Editing a nanobody against bacterial PolC-type DNA polymerase III

The target sequence, from bacterial PolC-type DNA polymerase III: MAVYIVFDVETPNRSNDRMSAIGISAIKDNKIVANYFSFVDPETHFDYFNTKLTGIDADKVKGAPNFAELWKKIEPIMSKGILVAHNAVFDMNVLRACLRDYGISWKPTAKYLCTVRIGRRVLPDMKHNLNVMCDHYGIALDHHQADSDSHACAEILLRYIESGIDVREYVKEYKL

The starting binder, a 112-residue nanobody: EVQLVESGGGLVQAGGSLRLSCVASGITIDDDPMAWYRQPPGNERDWVATIWDDVTFYADSVKGRFTVSRDNAKNTLYLQMNSLEPEDTATYYCWDASSSIWGQGTLVTVSS

Computed backbone of the complex, before any changes:
């Protein structure tokens, strides 16, 4: 069966080119087999709006790895399967910017899925923001920036699969 | 016959440490995910930790206190549990993702 690597990033400012946290939920054999969370030192400024939205400020990331340090730890899991995010182009853009800013060579393209894009095609008569999708499927959401959003996104993907949707048909390539 | 056998549970005082072992037979432990779960008395089974290749993952409630590892030569998964608290009291189960096999569990009781 396919491996899905569901992730969610938080950003310190509106440039959307660095991350202040990452959550990862890995799916193998239609089961969530692992969850991961880390704060990330974005090595750049924090906007008030982003801090208010995410609850993450410069003090919370003190002692956290920067992206280059973190990547050494998470690259093995990020390479195991198809990447997945809720509104995925946002998270993929942030990931690509971090890889480029820190001079990291990974791979030329990555396969990815967007749980919003699938939802718009298979549930066209509703909104697809994370809260609404979780309410629709009865998924508990402890909505804070850490690990809860990647786990919720993983649960949404599993609900698509359980309902008979062939999510593999929605895979796209992203140029890194 | 595929089996996972946990051992190392017991009674320990709060603040203490235990190391759990899970010996696999009938399969070779490989790079696929293996995990520890726990079931507190009267509750559902909760995920504790996963190892996949050399990458480790932990539930927030145990992060910094527990360490999962495996020794492929001994076909054994380990859970080192430090700074134990009464809330860690549970039956601990080993799980292999590729076979979907559970062990029979080992009881850990943490007294105050």
């Amino acid at each position: 069966m396919a491996v899905y690597i569901v992730f969610d990033v938080e950003t310190p400012n509106r440039s959307n080119d660095r991350m202040s946290a990452i959550g990862i939920s890995a799916i193998k054999d239609n089961k969530i087999v692992a969850n991961y969370f880390s704060f990330v030192d974005p090595e750049t400024h924090f906007d008030y709006f982003n801090t208010k939205l995410t609850g993450i400020d410069a003090d919370k990331v003190k002692g956290a790895p920067n992206f280059a340090e973190l990547w050494k730890k998470i690259e093995p899991i990020m390479s195991k399967g198809i990447l997945v995010a809720h509104n995925a182009v946002f998270d993929m853009n942030v990931l690509r910017a971090c890889l480029r800013d820190y001079g990291i060579s990974w791979k030329p393209t990555a396969k990815y899925l967007c749980t919003v894009r699938i939802g718009r095609r298979v549930l066209p008569d509703m909104k697809h923001n994370l809260n609404v999708m979780c309410d629709h499927y009865g998924i508990a959401l402890d909505h804070h920036q850490a690990d809860s959003d990647s786990h919720a996104c993983a649960e949404i993907l599993l609900r698509y699969i359980e309902s008979g949707i062939d999510v593999r048909e929605y895979v796209k390539e992203y140029k890194l | 016959e595929v089996q996972l056998v946990e051992s190392g549970g017991g009674l320990v005082q709060a603040g203490g440490s235990l190391r759990l072992s899970c010996v696999a037979s009938g399969i070779t432990i490989d790079d696929d995910p293996m995990a520890w779960y726990r079931q507190p008395p009267g509750n559902e089974r909760d995920w504790v930790a996963t190892i996949w290749d050399d990458v480790t993952f932990y539930a927030d409630s145990v992060k910094g206190r527990f360490t999962v590892s495996r020794d492929n030569a001994k076909n054994t998964l380990y859970l080192q549990m430090n700074s134990l608290e009464p809330e860690d009291t549970a039956t601990y189960y080993c799980w292999d993702a590729s076979s979907s096999i559970w062990g029979q569990g080992t009881l850990v009781t943490v007294s105050s």

The site lay across strands and a neighbouring helix of the target, where hydrophobic Val33, Tyr36 and Ile77 were bordered by Lys28, Lys31 and Lys80. The binder met it with all three CDR loops and some framework residues. Numbering is sequential along each chain, with no antibody scheme. Structures and binding changes alike were computed predictions, not measurements.

Mutant 1. The short version for P33V: predicted binding was worse. In CDR1, binder Pro33 had rested against target Lys28 and Val33. With valine, the binder could not be placed reliably, so there were no new contacts to explain the loss. The starting sequence remained the working design.

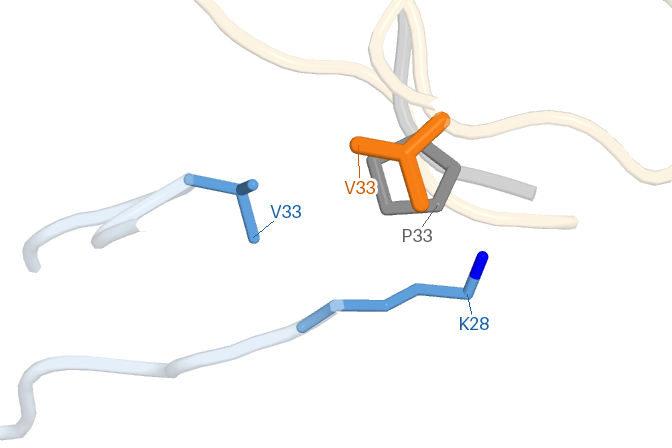
P33V beside target Lys28 and Val33, with the old side chain gray, the new one orange and target residues blue. The close-ups each come from a single predicted structure, whose polar contacts are dashed; the text goes by what most predictions agree on, which may be fewer bonds.

Mutant 2. D32T, F57Y and Y58F left the nanobody a far weaker predicted binder. Threonine removed the charge behind binder Asp32's salt bridge to target Lys28. Tyrosine added a hydroxyl to CDR2's Phe57, which had lain against target Ala34, Asn35, Tyr36 and Ile77, while binder Tyr58 had made no lasting contact. No dependable pose emerged, and no single edit could be blamed.

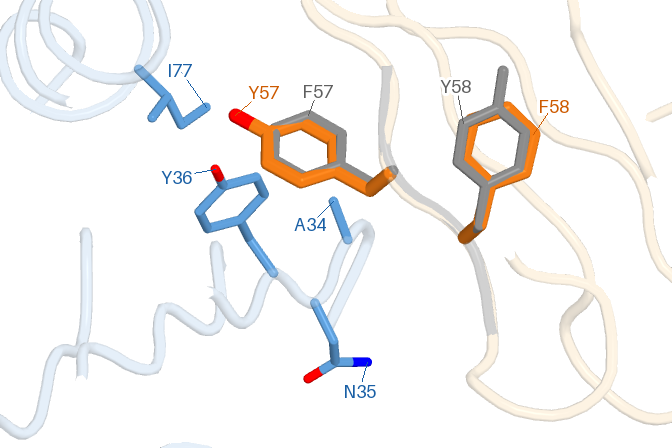
F57Y and Y58F overlaid on the earlier pose, with target Ala34, Asn35, Tyr36 and Ile77.

Mutant 3. With D32P, W52Y and A97G, the binder's computed hold was far weaker. CDR2's Trp52 had spanned strands and helix, touching target Val3, Ala26, Lys28, Val33, Ile77 and Lys80, and tyrosine may have been too small for that surface. Proline also removed Asp32's charge, and glycine trimmed CDR3's Ala97, which had only grazed the target. The new arrangement was uncertain.

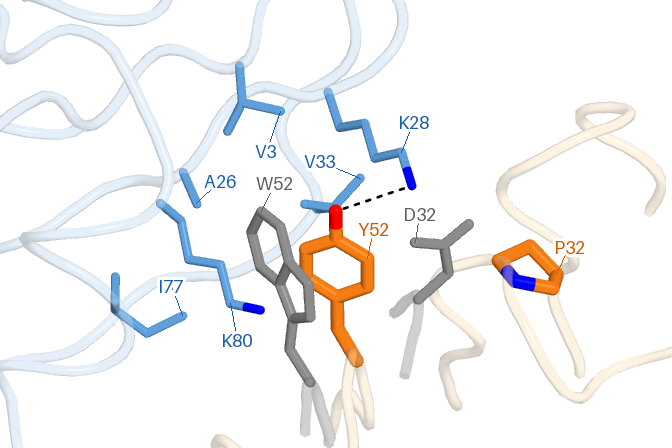
W52Y and D32P near target Lys28, Val33, Ile77 and Lys80.

Mutant 4. Against the working design, W52Y with W95Q was predicted to be far worse. Besides shrinking Trp52, this put a polar amide in place of CDR3's Trp95, which had leaned on target Lys31 and Val33. The pose was unresolved, plausibly because so much nonpolar surface had gone.

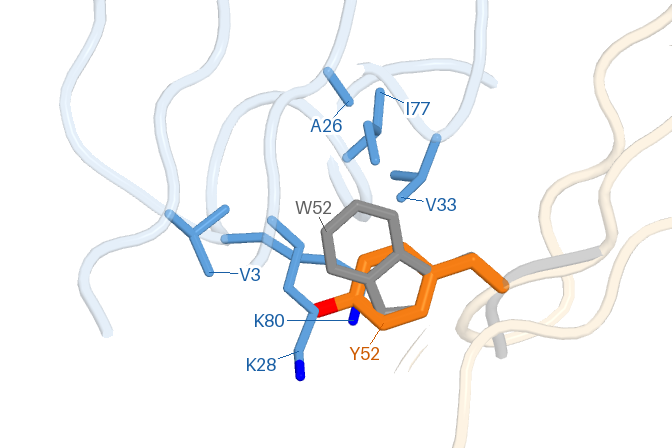
W52Y overlaid on the earlier pose, with target Val3, Ala26, Val33 and Ile77.

Mutant 5. The binder with W95L was a far weaker predicted hit than the working design, and had no clear placement. This isolated edit suggested that hydrophobicity alone was insufficient: covering target Lys31 and Val33 probably took tryptophan's broad ring.

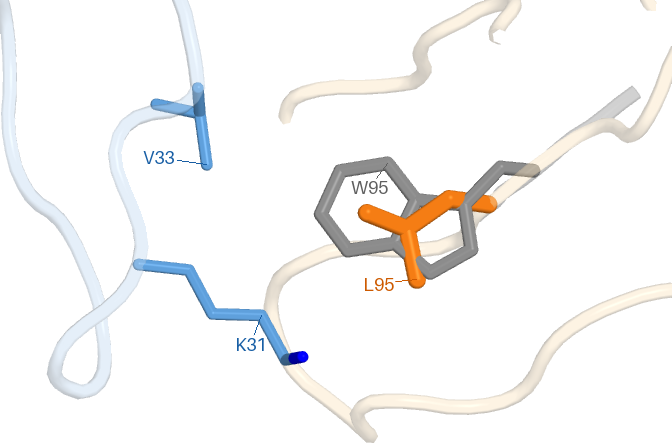
W95L beside target Lys31 and Val33.

Mutant 6. When D32Y and A97F were modeled, the complex was destabilized. Tyrosine could not keep the salt bridge to target Lys28, and phenylalanine added bulk where alanine had brushed target Asp29, Lys31 and Val33. Either could have mattered, and the new contacts were undetermined.

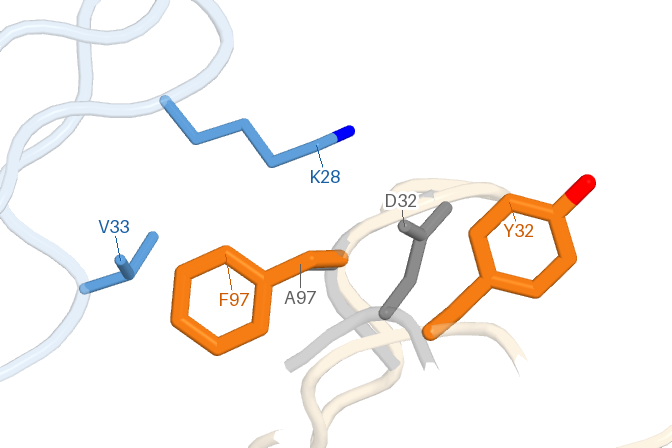
A97F and D32Y overlaid on the earlier pose, with target Lys28 and Val33.

Mutant 7. The short version for D32E, W52F and Y58L: much worse expected binding. Glutamate kept the charge that had paired with target Lys28, and phenylalanine kept position 52 aromatic, yet no trustworthy pose resulted. Reach and ring size may have mattered, although an indirect effect from position 58 remained possible.

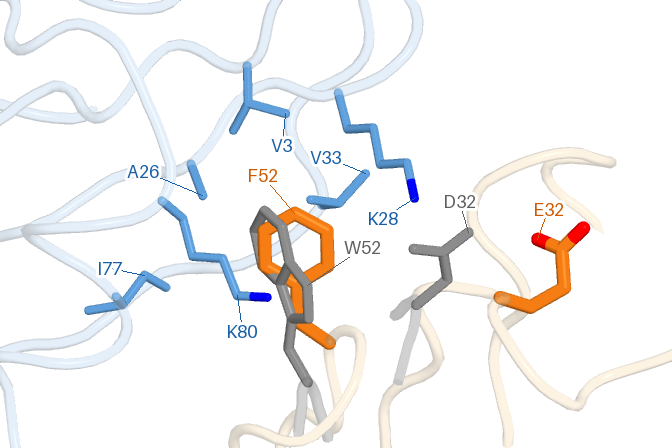
W52F and D32E near target Lys28, Val33, Ile77 and Lys80.

Mutant 8. D53Y and Y58H left the nanobody a much weaker binder in the prediction. CDR2's Asp53 had formed a salt bridge with target Lys80, which neutral tyrosine could not replace. That was a plausible cause, but the pose was uncertain and Y58H came with it. The working design stayed unchanged.

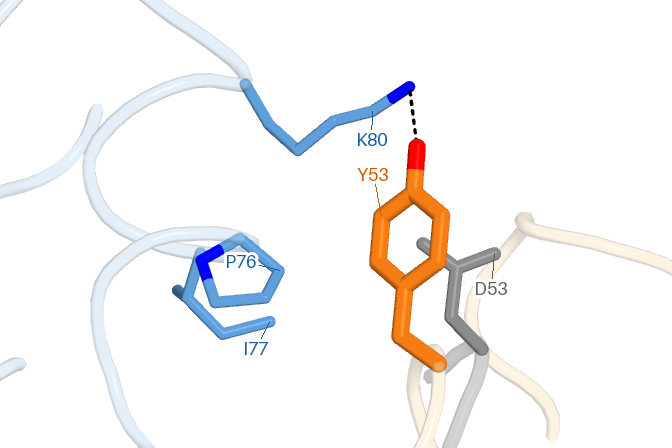
D53Y beside target Pro76, Ile77 and Lys80.

Mutant 9. In the F57L mutant, the binder's predicted hold was stronger. Leucine kept phenylalanine's contacts with target Tyr36 and Ile77 and gave up Ala34 and Asn35. Binder Trp47, Val55 and Ala97 gained packing against target Tyr36, Lys80 and Val33, respectively. Binder Thr50 and Lys63 lost hydrogen bonds to the target backbone, but binder Asp60 also escaped the like charge of target Asp147. The smaller side chain perhaps let the whole face settle better. F57L entered the working design.

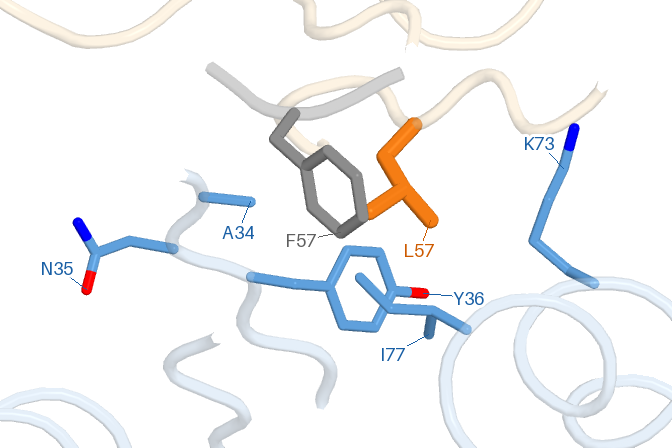
F57L among target Ala34, Asn35, Tyr36, Lys73 and Ile77.

Mutant 10. Compared with that working design, A97R was computed to be far worse. Binder Ala97 had touched target Val33 and made a backbone hydrogen bond to target Lys31. Arginine gave no reliable pose, possibly because a long, positive side chain fitted poorly beside that lysine.

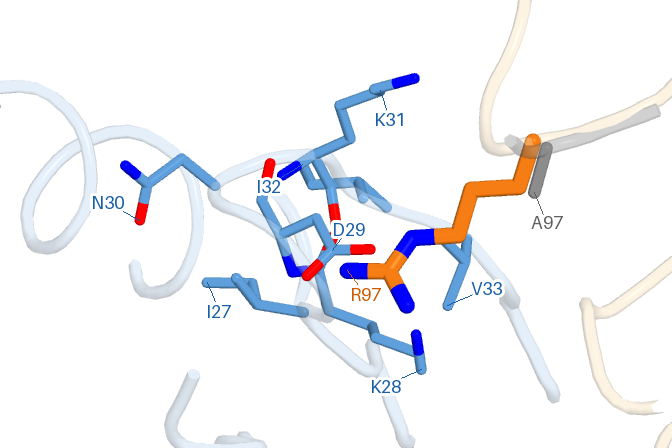
A97R overlaid on the earlier pose, with target Ile27 through Val33.

Mutant 11. The binder with P33V and S98D was a far stronger predicted hit. Binder Val33 kept proline's contacts with target Lys28 and Val33. In CDR3, Asp98 exchanged serine's backbone hydrogen bond to target Lys31 for a salt bridge to target Lys28, despite approaching the target's negative Asp29. Binder Thr50 regained its hydrogen bond, Trp47 and Asp60 gained packing, and Ala97 lost some. Since P33V alone had hurt, the salt bridge was an attractive explanation, but the background had changed and S98D was not isolated. Both edits were carried forward.

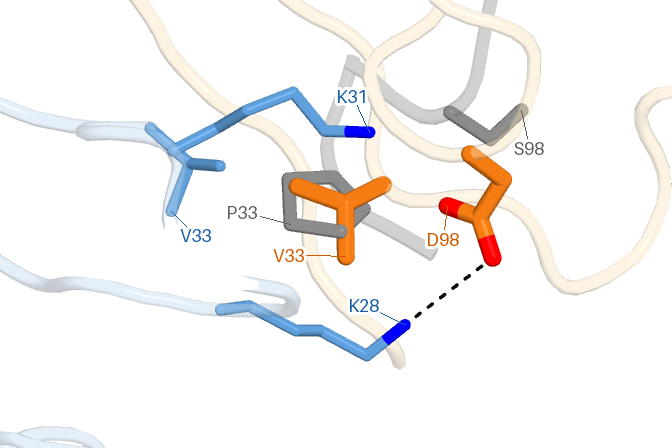
P33V and S98D beside target Lys28, Lys31 and Val33.

Mutant 12. When T50I, D53K and S100W were modeled, the complex was greatly destabilized. Binder Thr50 had hydrogen-bonded to the backbone of target Val33, and binder Ser100 to target Lys31. Both lost their hydroxyls, while D53K reversed the charge facing target Lys80. Each change could have contributed, and the pose was unresolved.

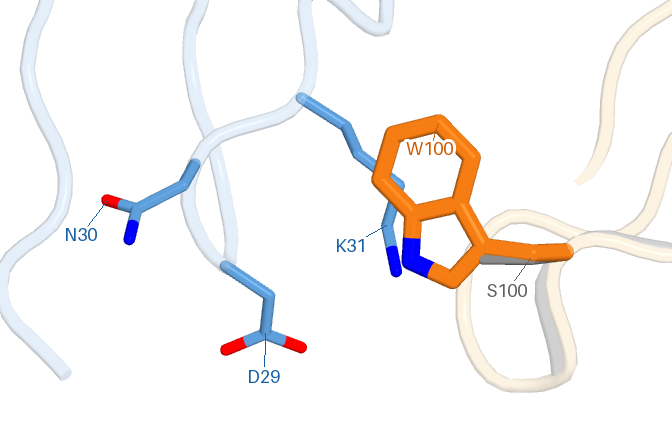
S100W overlaid on the earlier pose, with target Asp29, Asn30 and Lys31.

Mutant 13. The short version for V33I, L57I and D98G: far worse predicted binding. Both isoleucines kept their predecessors' packing partners, whereas glycine lost the salt bridge to target Lys28 and merely skimmed target Lys31. Binder Asp60 left target Phe37, and binder Lys63 lost a hydrogen bond to target Ser38 while nearing the positive target Lys73. This again pointed toward Asp98, without isolating it.

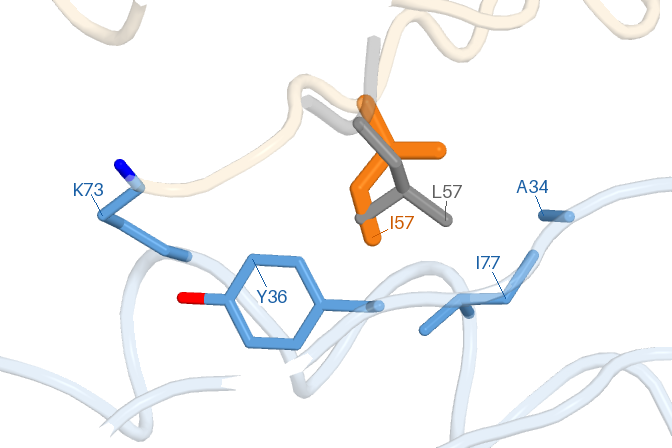
L57I among target Ala34, Tyr36, Lys73 and Ile77.

Mutant 14. W95D and A97Y left the nanobody a far weaker modeled binder. Aspartate removed the ring covering target Lys31 and Val33, and tyrosine enlarged binder Ala97. No credible placement emerged, but the loss agreed with the earlier single edits at both positions.

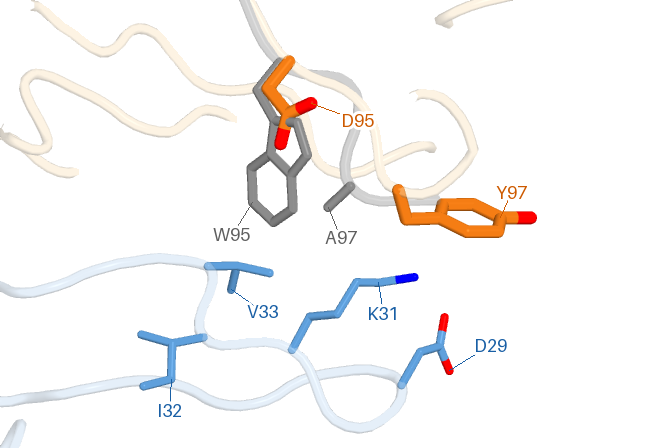
A97Y and W95D overlaid on the earlier pose, with target Asp29, Lys31, Ile32 and Val33.

Mutant 15. With V55A, T56I and S100D, the binder's computed hold was stronger. In CDR2, Val55 had touched target Pro76 and Lys80. Alanine touched Pro76 and Ile77 instead, and binder Asp54 gained a salt bridge to Lys80, perhaps because there was now room. Position 56 made no persistent contact before or after. In CDR3, Asp100 lay against target Lys31, where serine had hydrogen-bonded. The edits shared the credit, and all joined the working design.

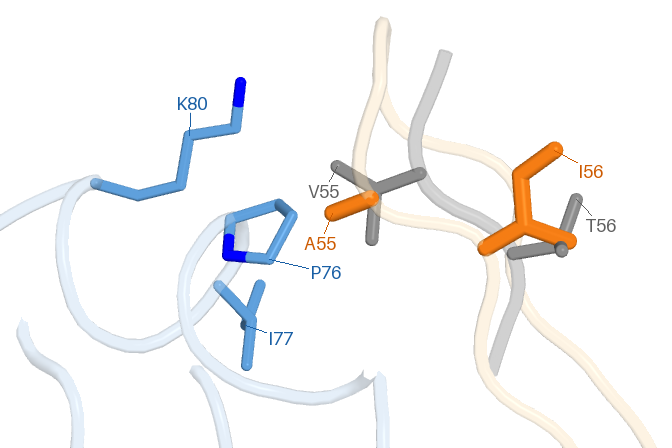
V55A and T56I near target Pro76, Ile77 and Lys80.

Mutant 16. Against the updated working design, A97Q was predicted to be worse. Glutamine replaced alanine's backbone hydrogen bond to target Lys31 with hydrogen bonds to target Lys28 and Asp29, plus packing against target Lys28 and Val33. Binder Thr50 lost contact with target Ala34, while binder Asp98 no longer crowded target Asp29. These mostly appealing contacts did not explain the decline, and the edit was dropped.

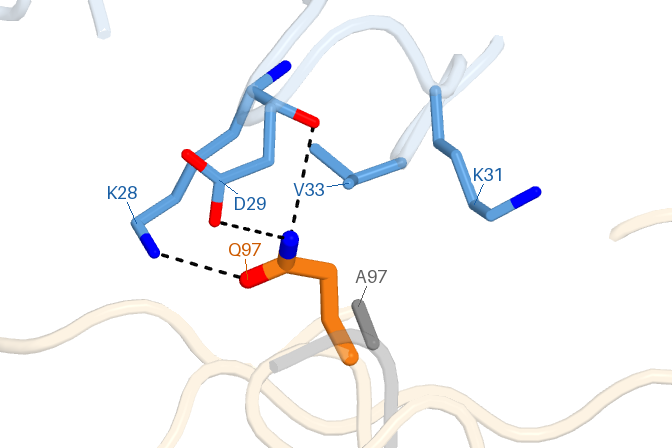
A97Q beside target Lys28, Asp29, Lys31 and Val33.

The best design carried P33V, V55A, T56I, F57L, S98D and S100D. Its interface was confidently modeled, and its predicted binding was far better than at the start.

Its sequence: EVQLVESGGGLVQAGGSLRLSCVASGITIDDDVMAWYRQPPGNERDWVATIWDDAILYADSVKGRFTVSRDNAKNTLYLQMNSLEPEDTATYYCWDADSDIWGQGTLVTVSS

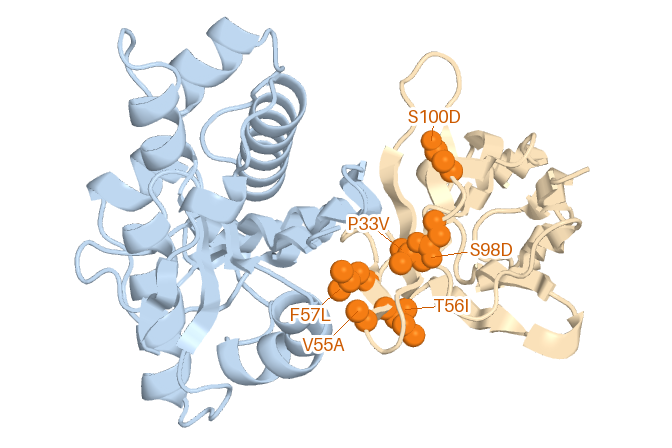
The whole final complex, with the target pale blue, the binder pale orange and side chains that differ from the start as orange spheres.

So what did this target want? The predictions favored a hydrophobic centre, with broad tryptophan rings at binder positions 52 and 95 around target Val33, and leucine at 57 against target Tyr36 and Ile77. Binder Trp47, Val33 and a small Ala55 added packing, and Thr50 bonded to the target backbone. Around that centre, the favored designs offered acids to the target's lysines: Asp53 and Asp54 to Lys80, Asp98 to Lys28, and Asp100 beside Lys31. The predictions disfavored shrinking Trp95 or enlarging Ala97, even when that added hydrogen bonds. They also disfavored mutants that shrank Trp52 or replaced binder Asp32, Asp53 or Asp98, although the evidence for Trp52 and all the acids came from combined edits.